Designing a small helical binder against a Mycoplasmatota phosphoesterase

The site on this phosphoesterase from Mycoplasmatota poses a problem of mixed chemistry. Aromatic and aliphatic side chains lie among amides, charged groups and exposed backbone, so a binder must cover nonpolar surface without stranding the polar groups beside it.

The target sequence is: MTKILIVSDIHGDDDDFEKIYAFEKPDYAISAGDHCLSQNFMIKYFNYFVDGNNDWDNFNQQSLDFEIEGFKFHLEHGHRFSYQTLMSEEKMQMIANEHNYNFFITGHSHVQLKVKTNKGYAINPGSIRQKRGLSNAGYAILEIDENKNYKLELKDSSKLIKERRFIWKKK

The starting design, a 64-residue minibinder, is: MVDIEKMTQNELFIYRLYKSYEKEPLASDKEFKKLVKKLKKVGDKDNKKFNKIVKKLQKYIREQ

Here is the predicted structure of the unmutated complex.
Amino acid sequence: MTKILIVSDIHGDDDDFEKIYAFEKPDYAISAGDHCLSQNFMIKYFNYFVDGNNDWDNFNQQSLDFEIEGFKFHLEHGHRFSYQTLMSEEKMQMIANEHNYNFFITGHSHVQLKVKTNKGYAINPGSIRQKRGLSNAGYAILEIDENKNYKLELKDSSKLIKERRFIWKKK
Amino acid sequence: MVDIEKMTQNELFIYRLYKSYEKEPLASDKEFKKLVKKLKKVGDKDNKKFNKIVKKLQKYIREQ
Repeated sequence: MTKILIVSDIHGDDDDFEKIYAFEKPDYAISAGDHCLSQNFMIKYFNYFVDGNNDWDNFNQQSLDFEIEGFKFHLEHGHRFSYQTLMSEEKMQMIANEHNYNFFITGHSHVQLKVKTNKGYAINPGSIRQKRGLSNAGYAILEIDENKNYKLELKDSSKLIKERRFIWKKK
Repeated sequence: MVDIEKMTQNELFIYRLYKSYEKEPLASDKEFKKLVKKLKKVGDKDNKKFNKIVKKLQKYIREQ
């Protein structure tokens, strides 16, 4: 069983991310950009990550194509697309189907999306804290078994990230 | 001269790993250097083995 954590638009929320990572205990971690964290932080947690429109690292690429367990992934932040495109299941399905990917991953909108494509899914994990519109704050989990069956879930991060709100009592 | 657009994903990971820690005390750590050497040796020959070593290395880094 291979467990893949997919996040986007962390926007510097390293403590929140670390809570999610510790809870999920993934084998792989992927970020679709706008993490706004040091390269040192990113490389010690993530196998694949791209720059978003708010990341400032000369050593990262804008998009990545890669394979995990024989599945083909495309990863980009998606800021070359309009927000309306990124939030449209129909348009993201059409875009992903023009290529031979199993998983087409974008971020940028802060709006979770999961739509079936010919060969898999188009995915936007949303933002772990900075949700927009009617979306949950969240992330995605992709699990792949030894027989190449997979399960994809969009998850709500809100319960995991609230621990910092326990500051009401004086010491 | 470094052309990251000509690198494979595994080469890029090693390059980014090096650039992330080159000025940190961890760059001189014996176990860190051993694991990076293993990554370079495996390279693109075996992606499963490469990623297993990456997982081990990342865990080691986080525990320091």

Nothing here was tested at the bench, and all structures and effects on binding are computed. Each mutant is compared with the template, the best design up to that point. Target residues are always marked as such, and all others belong to the binder.

At the outset, the binder's first helix lies against target N40, I43, F49 and F59. Its third helix meets target D27, Y28 and the stretch from I43 to F46.

The mutant combining E5->F, R16->L and R62->A is predicted to destabilize the complex severely. In the template, R16 hydrogen-bonds to target N60 and the backbone of target F49, while R62 bonds to target Y21 and the backbone of target K44; E5 only grazes target Q61. Leucine and alanine side chains cannot make such bonds, a plausible cause, though the mutant cannot be placed reliably on the target.

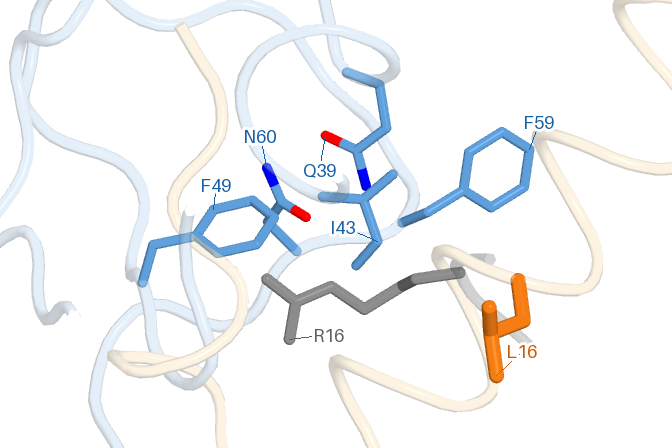
R16->L is overlaid on the earlier pose near target I43, F49, F59 and N60, with the old side chain gray, the new one orange and the target blue. In every panel, a dashed line is a polar contact in that particular model; the discussion ignores those that don't recur across predictions.

With L17->P, S20->L and K48->R, the design ranks far worse and has no dependable binding mode. L17 rests on target I43 and S20 on target Q39 and N40, whereas K48 hardly reaches target E69. Proline may disrupt the first helix, and leucine may crowd a close approach.

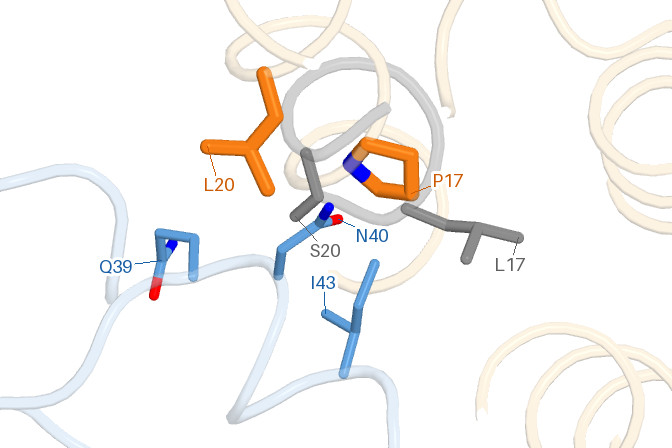
S20->L and L17->P are shown with target Q39, N40 and I43.

Together, L12->Y, E24->L and R62->D are expected to hurt badly, and the binder's position becomes uncertain. L12 contacts target Q61, and E24 skims target N40. Aspartate at 62 reverses the charge and lacks the reach to lie along target K44 and Y45, although the other substitutions may share the blame.

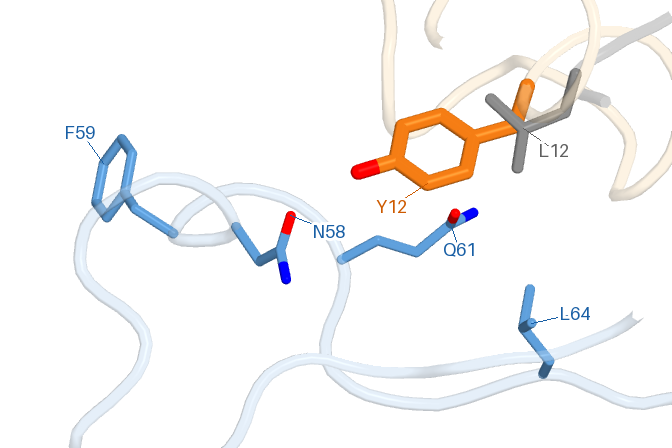
L12->Y is shown beside target N58, F59, Q61 and L64.

F13->W is predicted to stabilize the complex. Phenylalanine touches only target I43, while tryptophan keeps that contact, extends to target N47 and hydrogen-bonds to the backbone of target F46. The indole probably suits this mixed surface because it joins a broad nonpolar face to an NH donor. This mutant becomes the template.

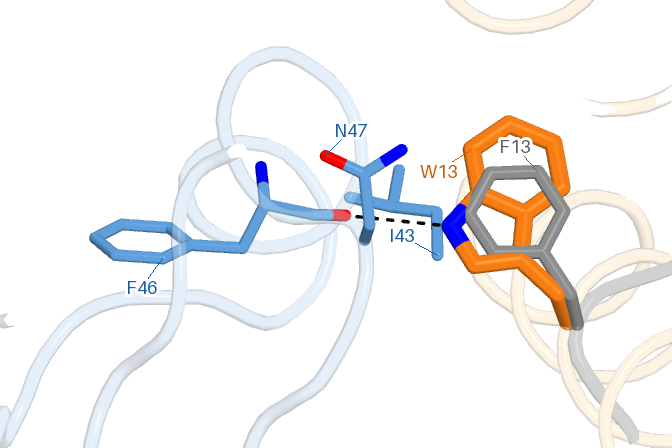
F13->W is shown with target I43, F46 and N47.

Y21->W ranks worse. Both rings lie against target N40 and I43, but tryptophan loses the hydrogen bond from tyrosine to the backbone of target N40. The missing hydroxyl or the bulkier ring could be responsible.

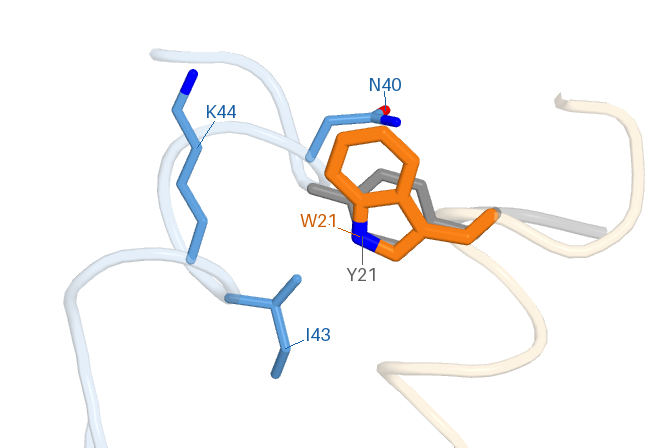
Y21->W is shown with target N40, I43 and K44.

The combination of Q9->F, E24->S and R62->E is predicted to diminish binding sharply, leaving no credible pose. Q9 sits against target Y48 and L64, and E24 is peripheral. Glutamate at 62 cannot donate arginine's hydrogen bond to the backbone of target K44, one possible cause among these changes.

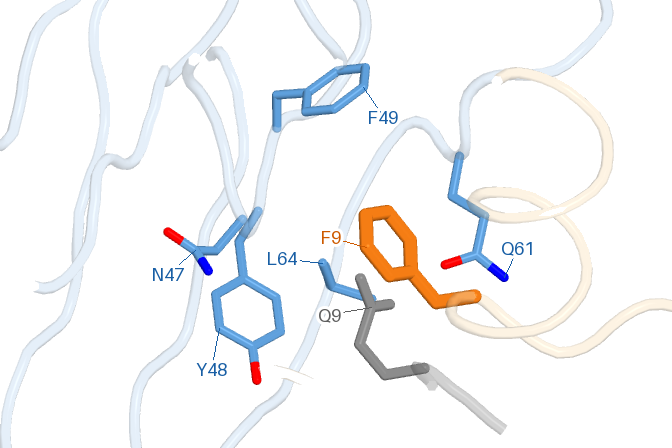
Q9->F is shown among target N47, Y48, F49, Q61 and L64.

A mutant carrying L12->A, S20->Y and Q58->L ranks much worse, with no settled placement. Alanine shortens the side chain facing target Q61, and tyrosine adds bulk against target Q39 and N40. Leucine removes the amide with which Q58 bonds to the backbone of target I43 and F46, which may leave those groups without a partner.

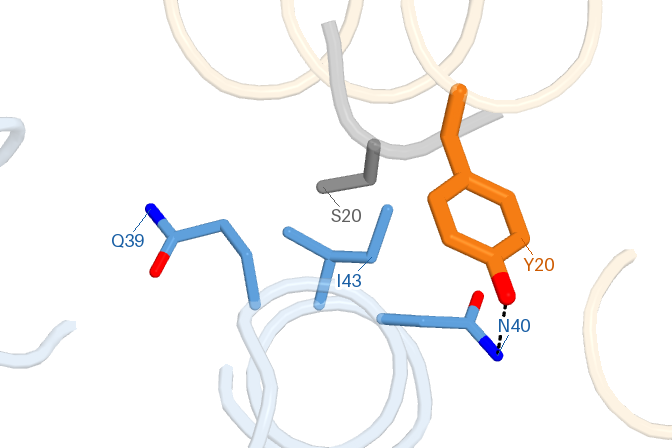
S20->Y is shown with target Q39, N40 and I43.

Pairing K55->E with Q58->M is expected to hurt greatly, and the interface is no longer well defined. The former turns a salt bridge with target D27 into a likely repulsion. The latter keeps a flexible chain but gives up glutamine's backbone hydrogen bonds, and either loss could account for the result.

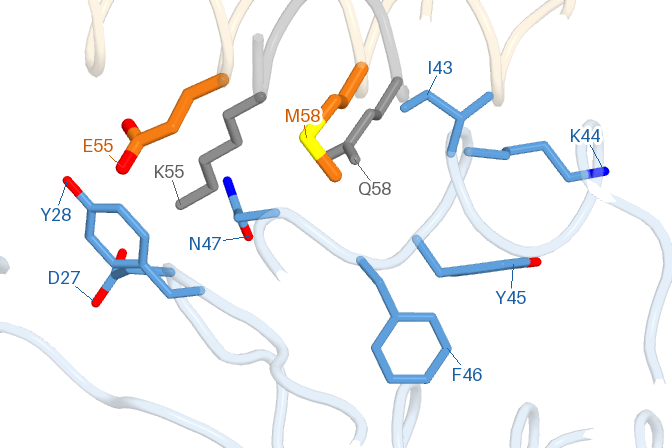
Q58->M and K55->E are shown with target D27, Y28 and I43 through N47.

Y15->M leaves predicted binding essentially unchanged. Methionine lies against target F59 as tyrosine does, suggesting that this contact needs no aromatic ring. The template keeps tyrosine.

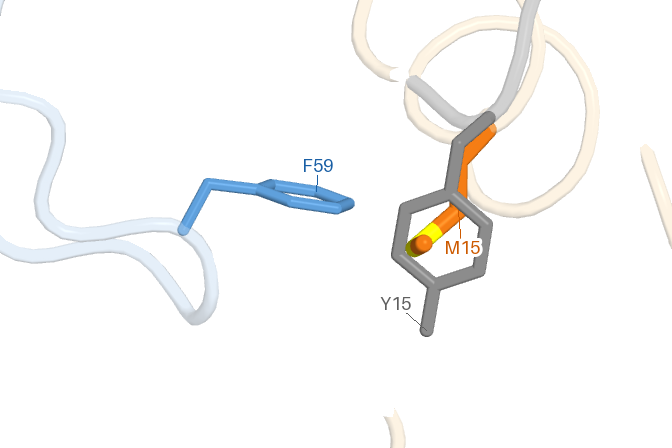
Y15->M is shown beside target F59.

R16->T, K19->R and I61->V together are predicted to destabilize the complex greatly, and no reliable pose emerges. The changes at 19 and 61, which face target F59 and K44 respectively, are conservative. Suspicion falls more on threonine, which favors helices poorly and is probably too short to reach the backbone of target F49.

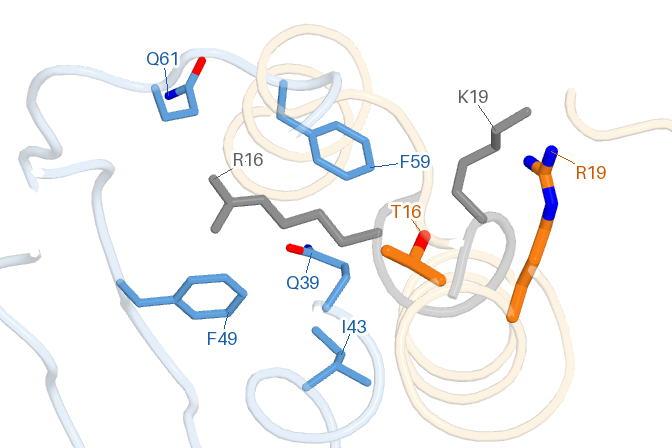
R16->T and K19->R are overlaid on the earlier pose near target Q39, I43, F49, F59 and Q61.

Y15->F ranks about level with the template and is not adopted. The ring still meets target F59, so the hydroxyl appears dispensable. R16 also loses its bond to the backbone of target F49, at no evident cost.

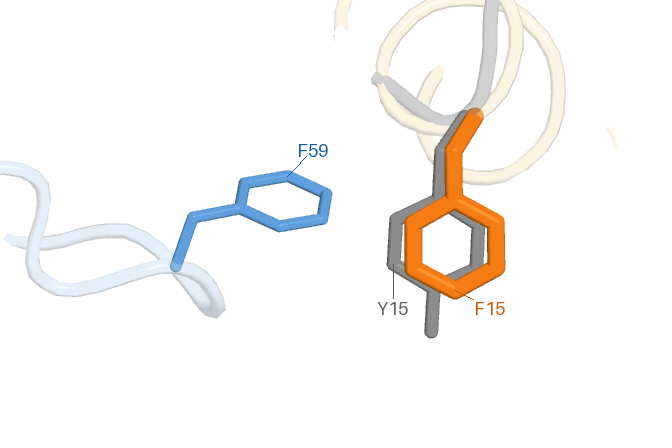
Y15->F is shown beside target F59.

The pair R16->Q and S20->A is predicted to boost binding. Glutamine stays against target F49, trading arginine's bond to that residue's backbone for bonds to target N60 and the backbone of target F59. Alanine preserves serine's contacts, including a main-chain bond to target N40, and adds target I43. I4 also gains contacts with target N60 and Q61. A neutral amide and a small, helix-favoring residue may let the helix seat better, though their contributions cannot be separated. Both enter the template.

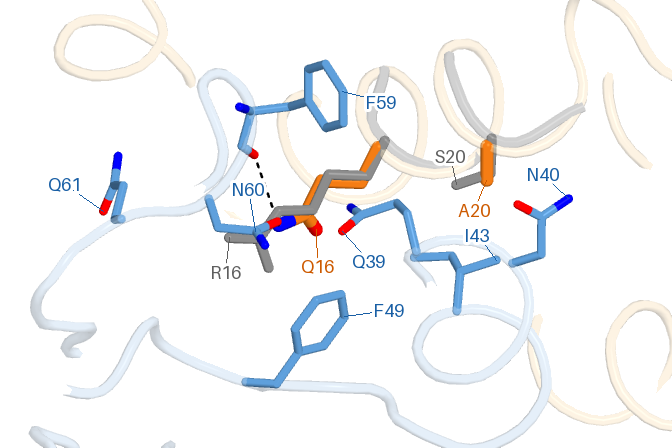
R16->Q and S20->A are shown with target Q39, N40, I43, F49, F59, N60 and Q61.

Introducing L12->Q, L17->F and Q58->E is expected to hurt severely, and the model finds no convincing arrangement. The leucines in the template contact target Q61 and I43, respectively. Glutamate has nearly glutamine's shape but cannot donate hydrogen bonds to backbone carbonyls such as those of target I43 and F46. That explanation would also fit leucine and methionine at 58, although none is tested alone.

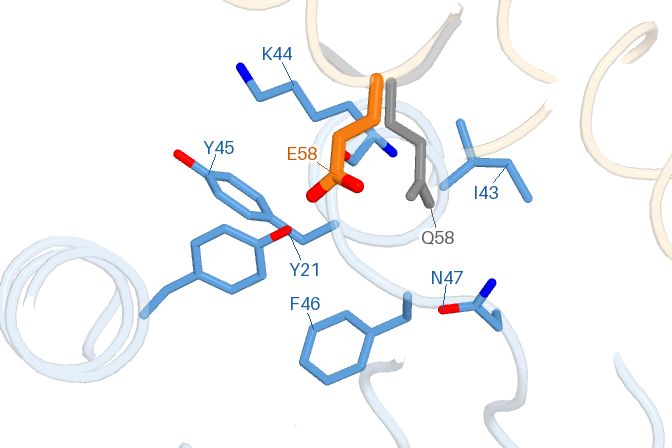
Q58->E is overlaid on the earlier pose near target Y21 and I43 through N47.

With E31->K, I61->L and R62->K, the design ranks better, and all three are carried forward. Position 31 has no persistent target contact, and leucine meets target K44 as isoleucine does. Lysine at 62 stays on target K44 and Y45, but gives up the contact with target Y21 and the backbone bond. Elsewhere, Q9 gains hydrogen bonds to target Y48 and the backbone of target E67, plus contact with target F66. Y21 loses its bond to target N40, and K55 its salt bridge to target D27. The gain may reflect a small shift of the whole binder, and it shows that these lost bonds are not indispensable in the model.

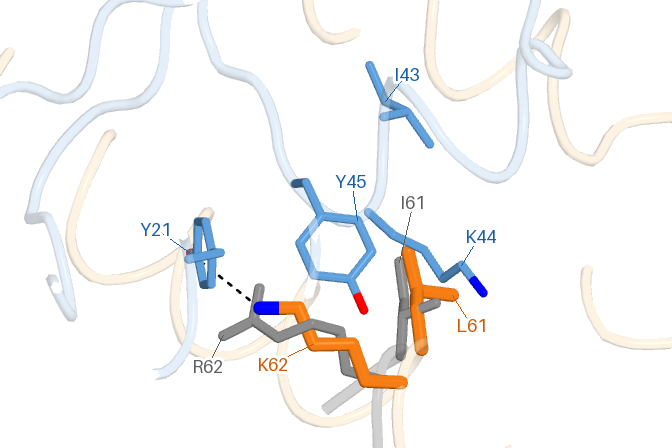
R62->K and I61->L are shown with target Y21, I43, K44 and Y45.

N51->R is predicted to diminish binding. Asparagine hydrogen-bonds to target N47 and the backbone of target D27 while touching target Y28; arginine keeps only the contact with that ring. K55 also loses bonds to target Y21 and P26, and Q58 slips off target Y45. The short amide seems to fit a spacing that arginine overshoots.

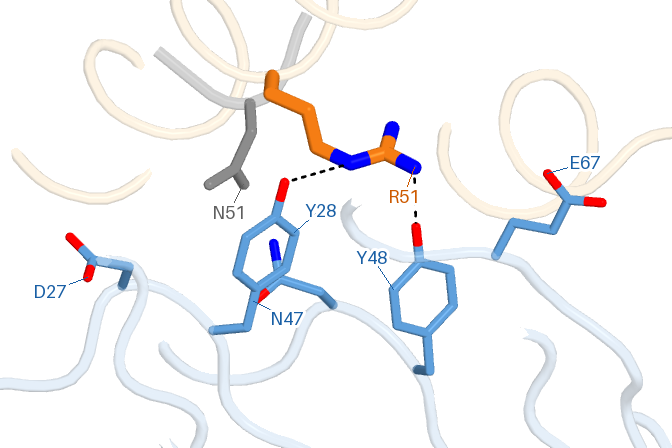
N51->R is shown with target D27, Y28, N47, Y48 and E67.

The set E5->S, K23->N and S28->N ranks worse. These loop positions have little or no target contact before or after, so local contacts do not explain the decline. The effect may be indirect: Q9 loses its interactions with target Y48, F66 and E67, although K55 regains its salt bridge and K62 picks up target Y21.

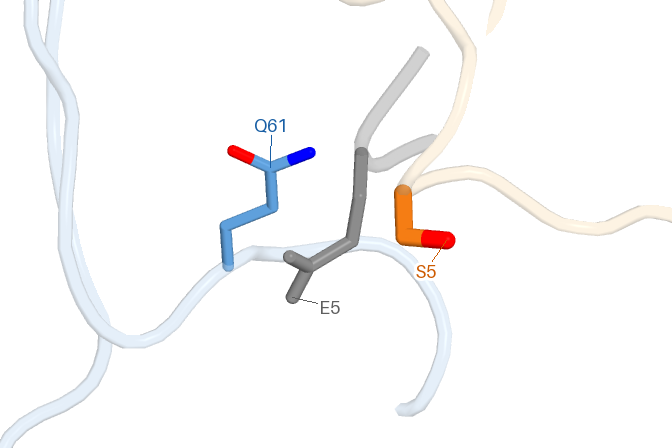
E5->S is shown near target Q61.

K41->R is expected to make little difference and is not retained. Neither side chain on this second-helix position engages the target consistently, and the charge is preserved.

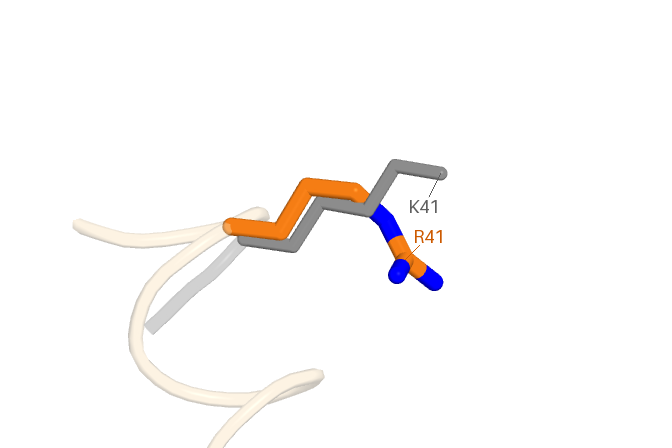
K41->R is shown with no target residue close enough to draw.

Combined, Y15->R, L17->V and Y21->H are predicted to destabilize the complex strongly. Valine still touches target I43, but arginine leaves target F59 and histidine only brushes target N40 and I43. E24 gains a bond to target N40, while Q9, L12 and N51 each lose an interaction. Thinner nonpolar coverage along the first helix is a likely cause.

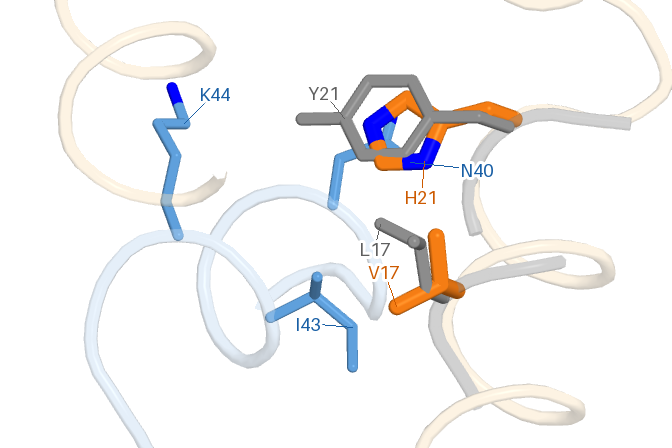
Y21->H and L17->V are shown with target N40, I43 and K44.

E5->S with L17->A ranks about the same, and the template stands. Serine remains marginal to target Q61, and alanine still reaches target I43, so leucine's bulk appears unnecessary. Y21 recovers its bond to the backbone of target N40, while A20 loses its packing on that residue.

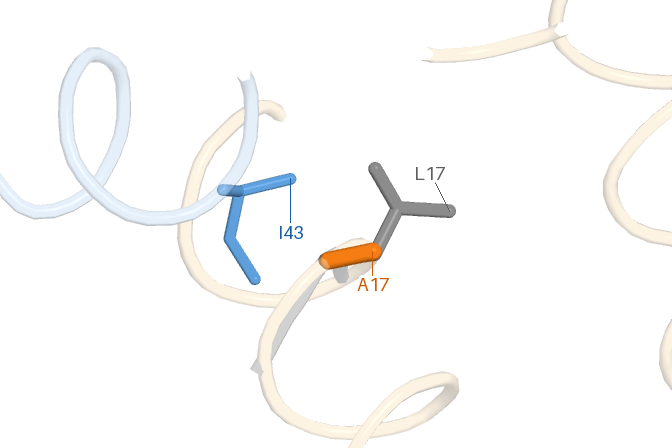
L17->A is shown beside target I43.

The best design carries F13->W, R16->Q, S20->A, E31->K, I61->L and R62->K. It ranks far better than the starting design, and its interface is predicted with confidence.

Its sequence is: MVDIEKMTQNELWIYQLYKAYEKEPLASDKKFKKLVKKLKKVGDKDNKKFNKIVKKLQKYLKEQ

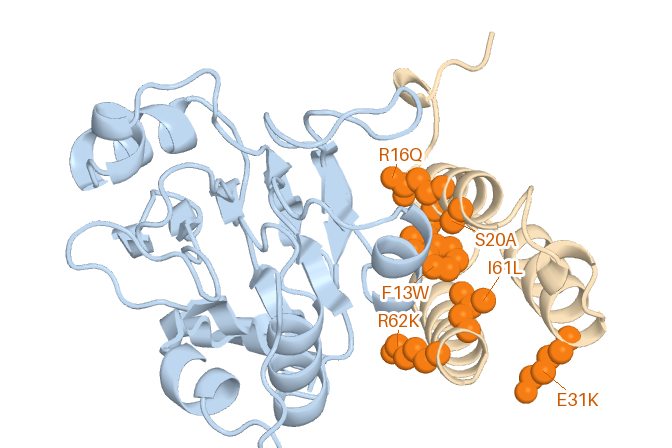
The final complex is shown with the target pale blue, the binder pale orange and the side chains that differ from the start as orange spheres.

For this target, the predictions favor nonpolar cover over target I43 and F59, bordered by well-placed hydrogen-bonding groups. On the first helix they favor tryptophan at 13, which reaches the backbone of target F46, and tyrosine over tryptophan at 21. Glutamine at 16 and alanine at 20 are favored as a pair, and Q9 extends the interface to target Y48, F66 and E67. Position 15 accepts tyrosine, phenylalanine or methionine, and position 17 tolerates alanine. On the third helix they favor asparagine at 51, glutamine at 58 against the target backbone, and a long, positively charged side chain at 62 along target K44 and Y45, with leucine beside it at 61.

The clearest things to avoid are arginine at 51 and tryptophan at 21, each predicted to hurt on its own. On the weaker evidence of combined substitutions, the predictions also disfavor bulk at 20, proline at 17, arginine at 15, leucine or threonine at 16, acidic residues at 55 or 62, and loss of the amide at 58.